Changes to a minibinder against bis(5'-nucleosyl)-tetraphosphatase

The target was the asymmetrical bis(5'-nucleosyl)-tetraphosphatase from Candidatus Liptonbacteria.

Target sequence: MTTQISAGIIIYRQTKDGIKFLLLYHGHNYWNFPKGKIEKDENTIETALREVYEETGLKKHYLELKKNFKTSERYIFKAREDESKIFKIVTFYLAKTSNPIIKVSKEHLGYGWFSFSEAIKILFRYKGTAEIIKKAYYLIRKESYLTKHTEKQKQFYPHPHHFLTPPLKKTSPENN

Starting binder sequence: MEEEYERLNYTDDELFEEQAEVFKDMSEEEIEFILSVYLPDGEEDEISKWFKEIMKKLEERKR

Structure prediction before any mutation:
């Protein structure tokens, strides 16, 4: 059995229609967060940041990493060619992006920004992945609640920067 | 791209037993690789906790 270690980042943005999560499409009705295999002399955050840049074009300075989020899933799959079992550990971080523009790598078939309810429907067949996005959503909502209570005590000065919200891009997967 | 979309559907108990069987056959090099990635995070890391449980189970089987 071969052991693989990967790391990635759950990426979300705040929109006027709520929180949207980034998912990348791999074909075969398989969507997941940006992630990839750890390389020599990397730790998991270094791996995650490198893979996010390679797969989405998002550079580190567009990402607000959430300090209190680091979670992992473990699973086993069979290699098609010889039915050998592969044991996989994937560690995910959580980040808010200020840049909704995604330059998906050639290895992926598409991407989309999904609400929590949409993402859960897409991910439901992968129990561990579905549990991870639930933990992420809980943390994001808890943070929003605390921010509302803090903002009652501070004046808010609008930033002159303004991003136009791009059209939501979806690649409809096959129904599960 | 590997066949990650064809994951084996285990219950939590079945997955733990399967993982214990995986660790029986792991080389010292593979064990050290996993530890080098996760052990620095200490007891608060869920992979470090899970690894300690597996190692404890394997040690009990030697008795």
């Amino acid at each position: 059995m071969t052991t693989q270690i990967s790391a990635g980042i759950i990426i979300y943005r705040q929109t006027k229609d709520g929180i949207k999560f980034l998912l990348l499409y791999h074909g075969h009705n398989y969507w997941n967060f940006p992630k990839g295999k750890i390389e020599k002399d990397e730790n998991t955050i270094e791996t995650a940041l490198r893979e996010v840049y390679e797969e989405t074009g998002l550079k580190k300075h567009y990402l607000e990493l959430k300090k209190n989020f680091k979670t992992s899933e473990r699973y086993i799959f069979k290699a098609r060619e010889d039915e050998s079992k592969i044991f996989k550990i994937v560690t995910f971080y959580l980040a808010k992006t200020s840049n909704p523009i995604i330059k998906v790598s050639k290895e992926h078939l598409g991407y989309g920004w999904f609400s929590f309810s949409e993402a859960i429907k897409i991910l439901f067949r992968y129990k561990g992945t579905a549990e991870i996005i639930k933990k992420a959503y809980y943390l994001i909502r808890k943070e929003s609640y605390l921010t509302k209570h803090t903002e009652k005590q501070k004046q808010f000065y609008p930033h002159p920067h303004h991003f136009l919200t791009p059209p939501l891009k979806k690649t409809s997967p096959e129904n599960n | 791209m590997e066949e990650e979309y064809e994951r084996l559907n285990y219950t939590d108990d079945e997955l733990f037993e399967e993982q214990a069987e995986v660790f029986k056959d792991m080389s010292e090099e593979e064990i050290e690789f996993i530890l080098s990635v996760y052990l620095p995070d200490g007891e608060e890391d869920e992979i470090s906790k899970w690894f300690k449980e597996i190692m404890k189970k394997l040690e009990e089987r030697k008795r």

Every structure and binding effect described here was predicted by computation, and none was measured.

1. The change D25E lengthened an acidic side chain in a binder loop, where the aspartate had no consistent contact with the target. It was predicted to be harmless, and the starting design remained the incumbent. The glutamate only grazed target M1, while some contacts shifted around binder E4 and Y5. With so little of the target in reach, an extra methylene probably had little to add.

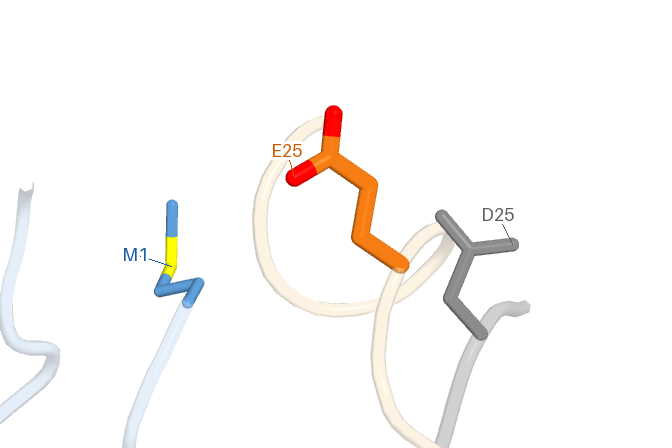
D25E is shown beside target M1, with the old side chain gray, the new one orange and target residues blue, as in all the close-ups. Each close-up shows one of several predicted models, with close polar atoms joined by dashes; a bond that most other predictions lack is treated as absent in the text.

2. Binder L8, a loop residue that lay against target I76 and K78 and formed a backbone-to-backbone hydrogen bond with I76, was replaced in L8D. Predicted binding was stronger, and this variant became the incumbent. The aspartate gave up the packing but kept the backbone bond. Nearby, binder R7 gained a hydrogen bond to target Y75, and binder N9 bonded to the backbone of target R125 and K127. The benefit may have come from the loop settling differently.

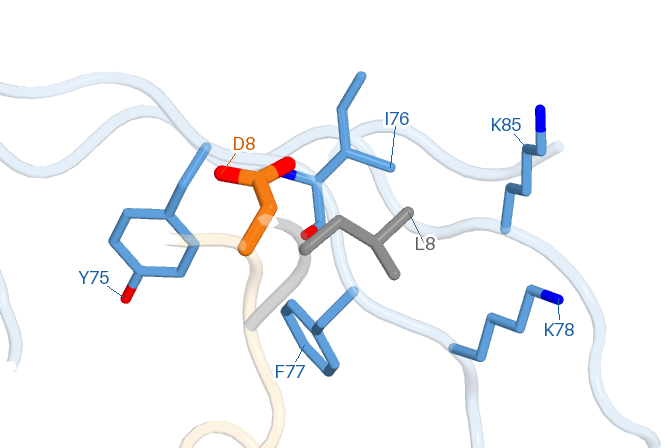
L8D is shown with target Y75, I76, F77, K78 and K85.

3. R7T shortened a binder loop residue that formed a salt bridge with target E73, hydrogen-bonded to Y75 and T129, and rested against Y75 and Y126. The change was predicted to destabilize the complex and was not kept. Threonine made only glancing contact with Y75, the binder shifted its position, and binder E4 lost interactions with target Y30, K35 and Y75. Arginine likely suited this site because its long chain could lie along aromatic rings while delivering a positive charge to E73.

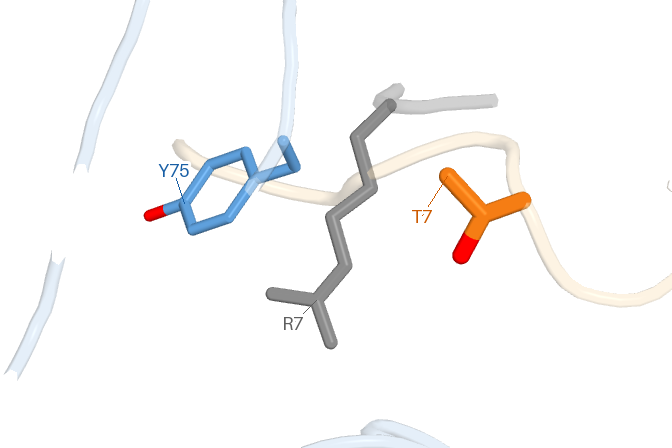
R7T is shown with target Y75, with the old binder superimposed on the new pose.

4. In the binder's second helix, Y38 packed against target I5, T44 and I89 and hydrogen-bonded to T91. With Y38M, predicted affinity was lower, so the tyrosine stayed. Methionine still touched I89, now alongside target R74, and its backbone bonded to target S72, but the contacts with I5, T44 and T91 were gone. A flexible, nonpolar chain apparently could not replace a broad ring tipped with a hydroxyl.

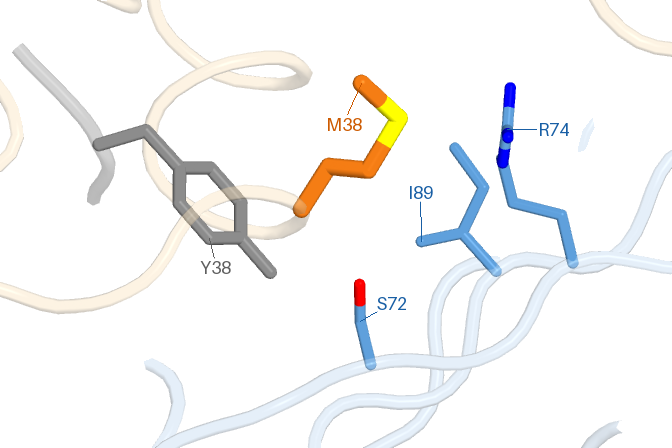
Y38M is shown with target S72, R74 and I89, with the old binder overlaid on the new pose.

5. T11I put a nonpolar side chain at a binder loop position where threonine had only brushed target K127. It was predicted to be very harmful and was dropped. The variant could not be placed on the target with confidence, so its contacts were unknown. The threonine's slight contact did not explain so large an effect, although it may have helped shape the loop.

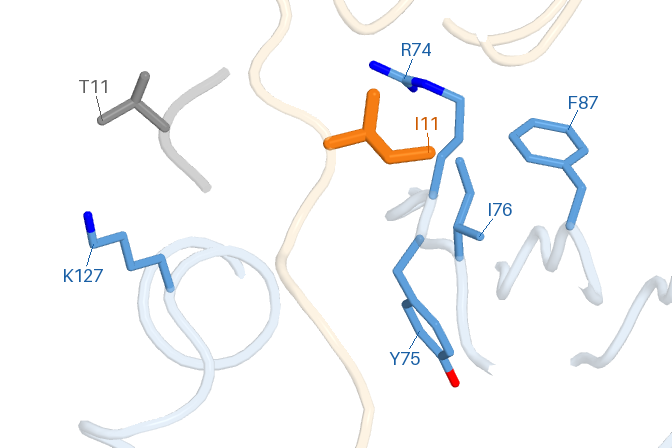
T11I is shown with target R74, Y75, I76, F87 and K127, with the variant laid over the earlier design's pose.

6. Binder V37, in the second helix, sat against target I5 and I38, and V37I enlarged it by one carbon. Predicted binding was weaker, and the incumbent stood. Isoleucine touched the same partners, but binder F33 lost contact with target I38, and binder D41 lost its salt bridge to target K70. The added bulk may have nudged the helix out of a close fit.

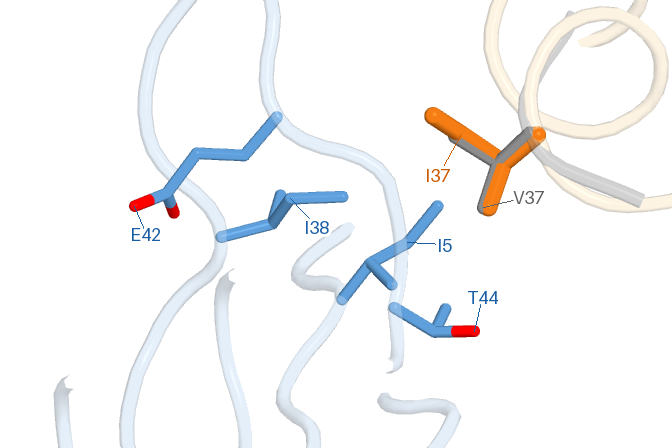
V37I is shown with target I5, I38, E42 and T44.

7. One turn earlier in that helix, binder F33 also leaned on target I5 and I38. The change F33N was predicted to destabilize the complex severely and was discarded. No reliable bound arrangement emerged. A small polar amide probably could not cover the isoleucines as the phenyl ring had.

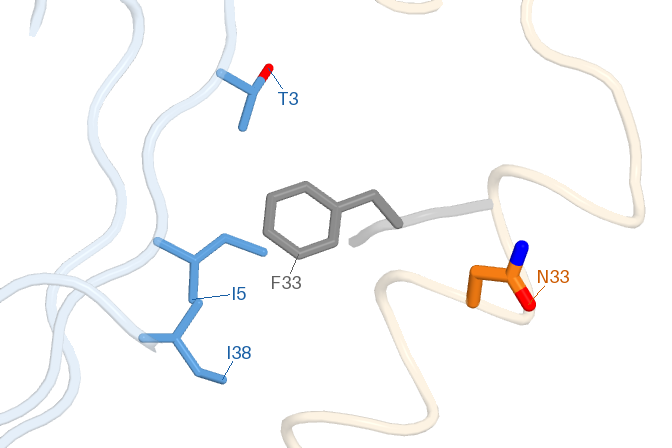
F33N is shown with target T3, I5 and I38.

8. E3Y placed an aromatic ring near the binder's N-terminus, where glutamate had lain against target R80 and formed a salt bridge with it. Predicted affinity was essentially unchanged, and the glutamate was retained. Tyrosine packed against target K78 and R80. Contact with those long side chains may have made up for the lost charge pair.

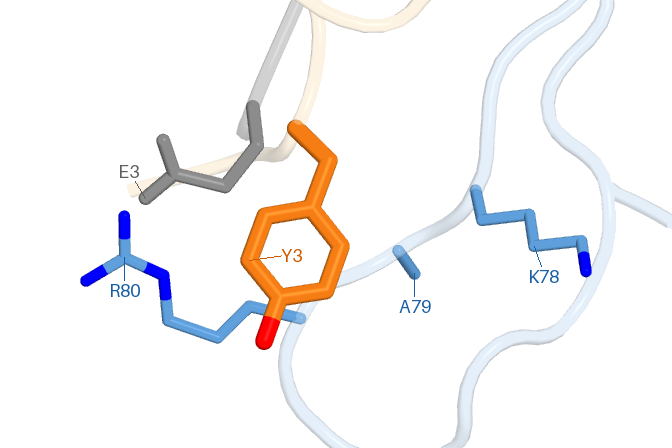
E3Y is shown with target K78, A79 and R80.

9. In the binder's first helix, E18 rested against target I76. Replacing it in E18L was predicted to be harmful, so the incumbent was kept. Leucine also touched I76, and binder V22 gained contact with target F87, but binder E4, Y5 and N9 lost interactions with target K88, Y126 and R125, respectively. The local contacts offered no explanation, and the cost may have arisen in the N-terminal loop.

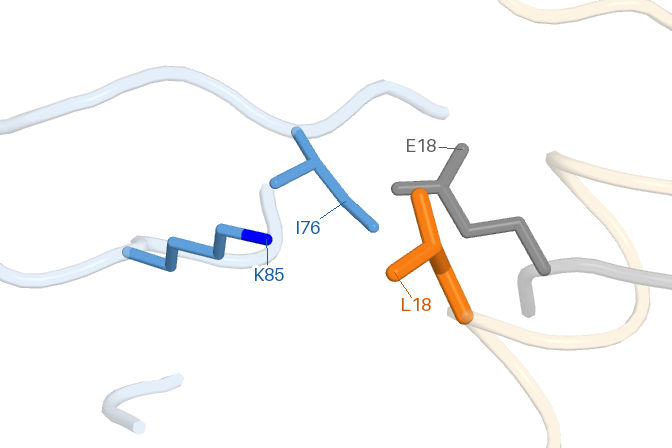
E18L is shown with target I76 and K85.

10. L15D introduced a negative charge at a binder loop position where leucine had packed against target R74. The change was predicted to be helpful, and the variant became the new incumbent. The aspartate had no lasting contact with the target, so a salt bridge to R74 could not be credited. Elsewhere, binder F23 and E30 reached target M1 and T2, and the backbone of binder Y5 bonded to target R125, while binder N9 and Q19 let go of target K127 and F87. The gain was probably indirect, through a slightly different seating of the binder.

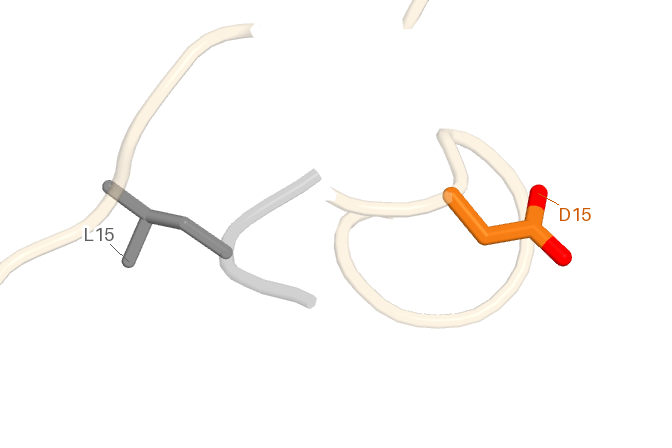
L15D is shown with the old binder superimposed on the new pose, and no target residue is near enough to be drawn.

11. D8M altered the binder aspartate whose only link to the target was its backbone hydrogen bond with I76. Predicted binding was about the same, and D8 stayed. Methionine kept that bond and added packing against target I76, F77, K78 and K85. Since a short acid and a long nonpolar chain fared alike, neither charge nor extra packing seemed decisive here, and their advantage over leucine remained unexplained.

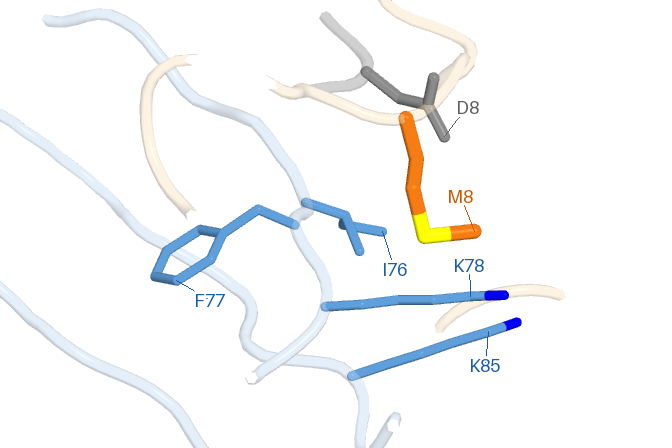
D8M is shown with target I76, F77, K78 and K85.

12. Binder E30, in the second helix, touched target T2 and T3 and hydrogen-bonded to both the side chain and backbone of T3. E30R reversed its charge. Predicted affinity was much lower, and the variant was set aside. Arginine scarcely reached T3, and binder F33 lost its contact with that residue too. A long, positive side chain probably fitted poorly against the start of the target chain, where a carboxylate had been accommodated.

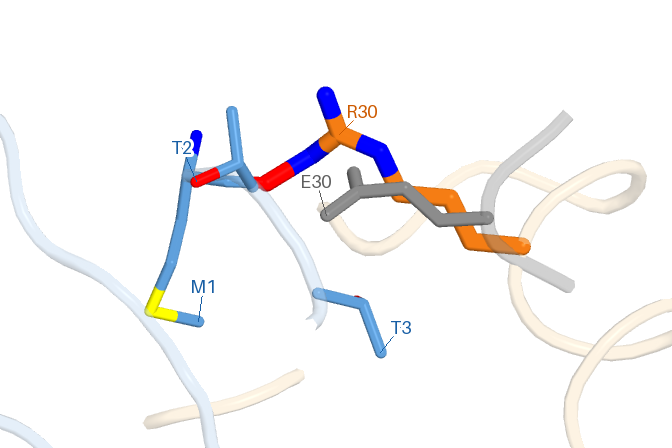
E30R is shown with target M1, T2 and T3.

13. E6L and D8P were made together in the binder's N-terminal loop, where E6 had grazed target F77 and D8 held the backbone bond to target I76. The pair was predicted to destabilize the complex, and neither change was kept. L6 found no regular partner, and P8 only brushed I76, without the bond. Proline lacks a backbone NH and restricts the chain's shape, which made it a plausible cause, but its effect could not be separated from that of E6L.

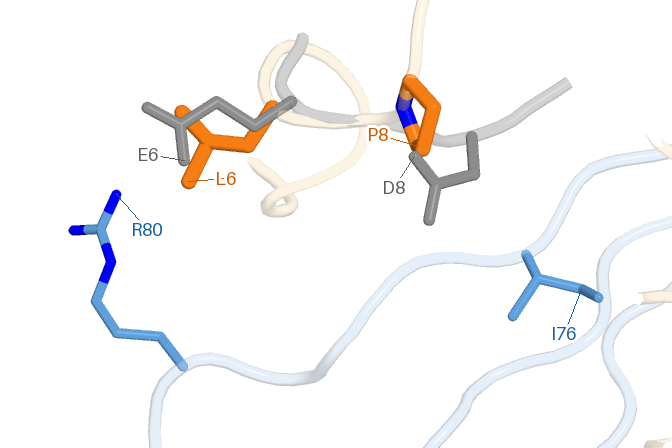
D8P and E6L are shown with target I76 and R80.

14. Y5A removed the ring from a binder loop residue that packed against target H28 and Y30 and bonded through its backbone to R125 and Y126. This was predicted to be harmless, leaving the incumbent in place. Alanine kept the Y30 contact and the bond to R125, while binder E2 picked up target H28 and a salt bridge to R80. The loop seemed adaptable enough for neighbors to compensate.

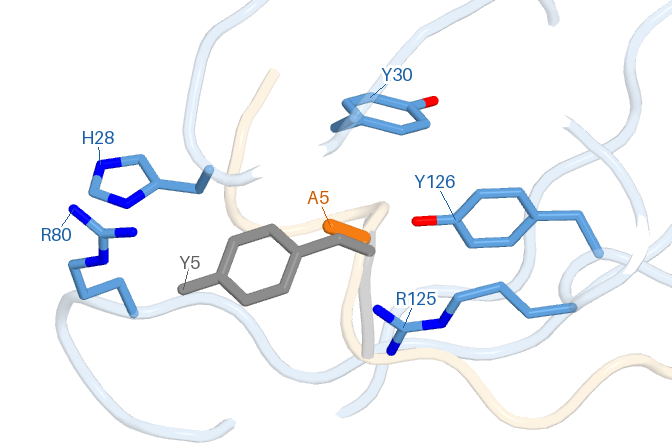
Y5A is shown with target H28, Y30, R80, R125 and Y126.

15. In the binder's third helix, E46 lay against target S72 and hydrogen-bonded to its backbone. After the change E46P, predicted binding was weaker, and the glutamate was retained. Proline made only faint contact with target K70 and T71. Its ring could not accept a hydrogen bond from the target strand, and it may also have disturbed the helix.

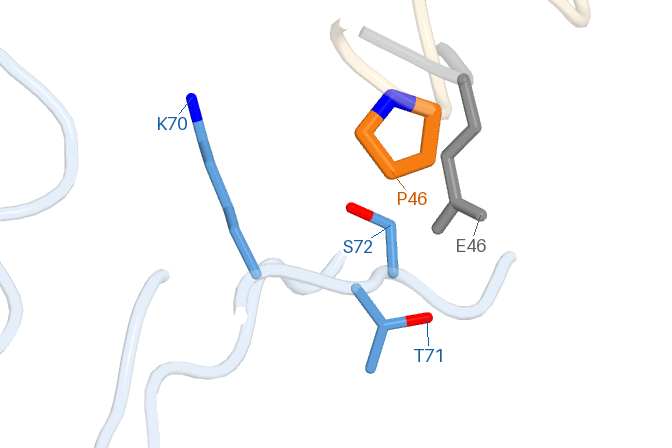
E46P is shown with target K70, T71 and S72.

16. Y10L exchanged a binder loop tyrosine, which rested on target I76, for leucine. The change was predicted to be neutral and was not carried forward. Leucine packed against target R74, I76 and F87 and formed a backbone-to-backbone bond with R74, but binder E4 lost its hold on target Y30, and binder Y5 lost its bond to R125. Gains and losses in the loop may have canceled.

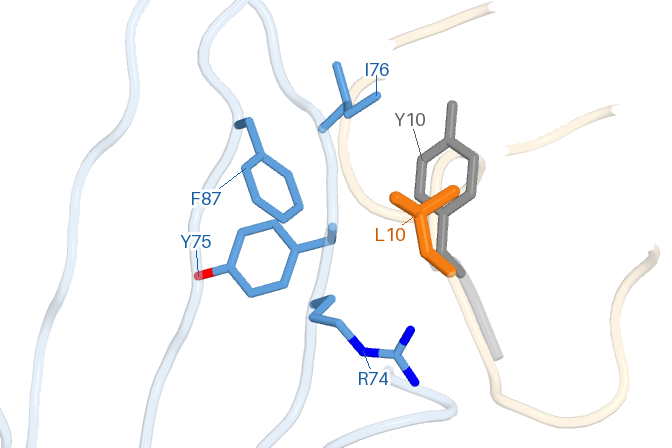
Y10L is shown with target R74, Y75, I76 and F87.

17. This variant combined D8L with F33W. Binder D8 had its backbone bond to target I76, and binder F33 packed against target T3, I5 and I38. Together the changes were predicted to be very harmful, and both were dropped. L8 kept the bond and touched target I76 and K78, while W33 kept I5 and I38 but lost T3. Binder E3 and E4 also lost contact with target R80 and Y30. Tryptophan may have been too large for the site, but leucine had already fared worse than aspartate at position 8, so the loss could not be assigned to F33W alone.

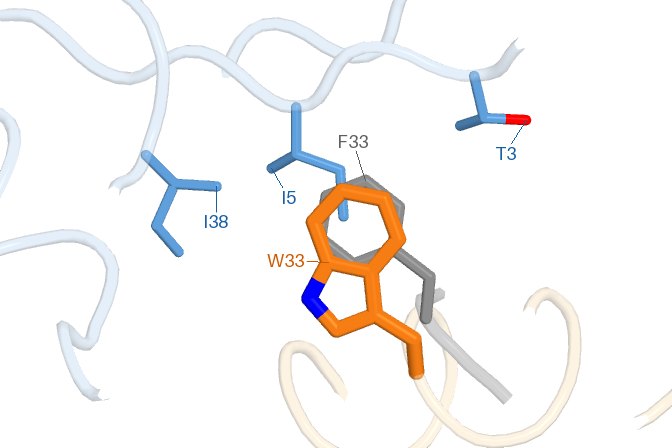
F33W is shown with target T3, I5 and I38.

18. E4I and E30D were introduced together. In the binder's N-terminal loop, E4 had salt bridges to target K35 and K88, hydrogen bonds to Y30 and Y75, and packing against Y30, Y75, F77 and K88. Binder E30 touched target T2 and T3 and hydrogen-bonded to T3. Predicted affinity was higher, and the variant became the incumbent. I4 touched only Y30, and D30 stayed against T2 and T3 without hydrogen bonds. Binder E3 took over a salt bridge to K88, while binder F23 and I34 gained packing against target I76 and F87. This rearrangement may have outweighed the lost polar contacts, but neither change could be credited separately.

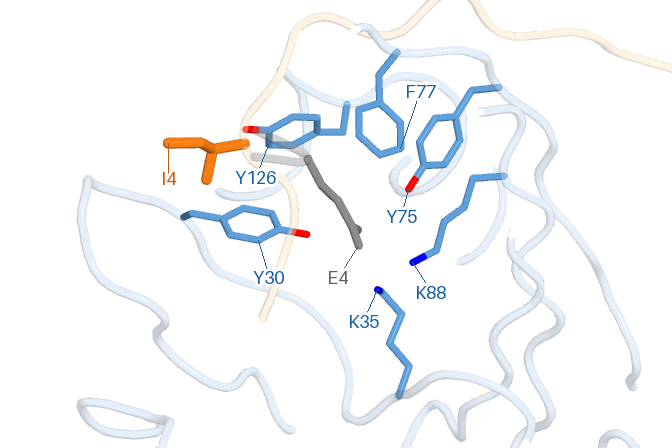
E4I is shown with target Y30, K35, Y75, F77, K88 and Y126.

The best design carried E4I, L8D, L15D and E30D. Its predicted binding was much stronger than that of the starting design, and its interface was modelled with confidence.

Final binder sequence: MEEIYERDNYTDDEDFEEQAEVFKDMSEEDIEFILSVYLPDGEEDEISKWFKEIMKKLEERKR

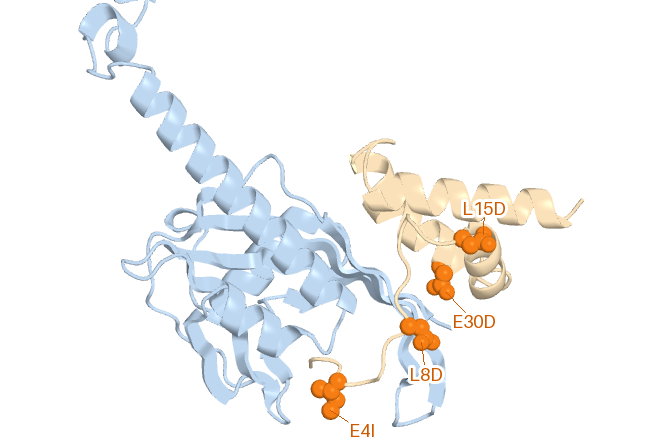
The whole final complex is shown with the target pale blue, the binder pale orange and the side chains that differ from the start as orange spheres.

For this target, the predictions favored a closely fitted nonpolar face on the binder's second helix: phenylalanine at 33 and valine at 37 against target I5 and I38, and tyrosine at 38 covering target I5, T44 and I89 while bonding to T91. They also favored an acidic residue at binder position 30 beside target T2 and T3, and glutamate at 46 to meet the backbone of target S72. Binder F23, I34, I47 and W50 all packed near target F87 or I89, and binder D41 and D45 paired with target K70, but none of these was tested by substitution.

In the N-terminal loop, the predictions favored arginine at 7, reaching target E73, Y75 and Y126, and a residue at 8 able to keep the backbone bond to target I76, with aspartate and methionine serving equally. Threonine at 11, aspartate at 15 and glutamate at 18 were preferred for reasons their own contacts did not reveal. Binder positions 3, 5, 10 and 25 tolerated the substitutions tried.

The predictions argued against shortening binder R7 or Y38, enlarging V37, and placing a small polar residue at 33, arginine at 30 or proline at 46. Proline at 8 and tryptophan at 33 were also suspect, though each was tried only alongside another change. Adding nonpolar contact at a single position was not a dependable route to stronger predicted binding.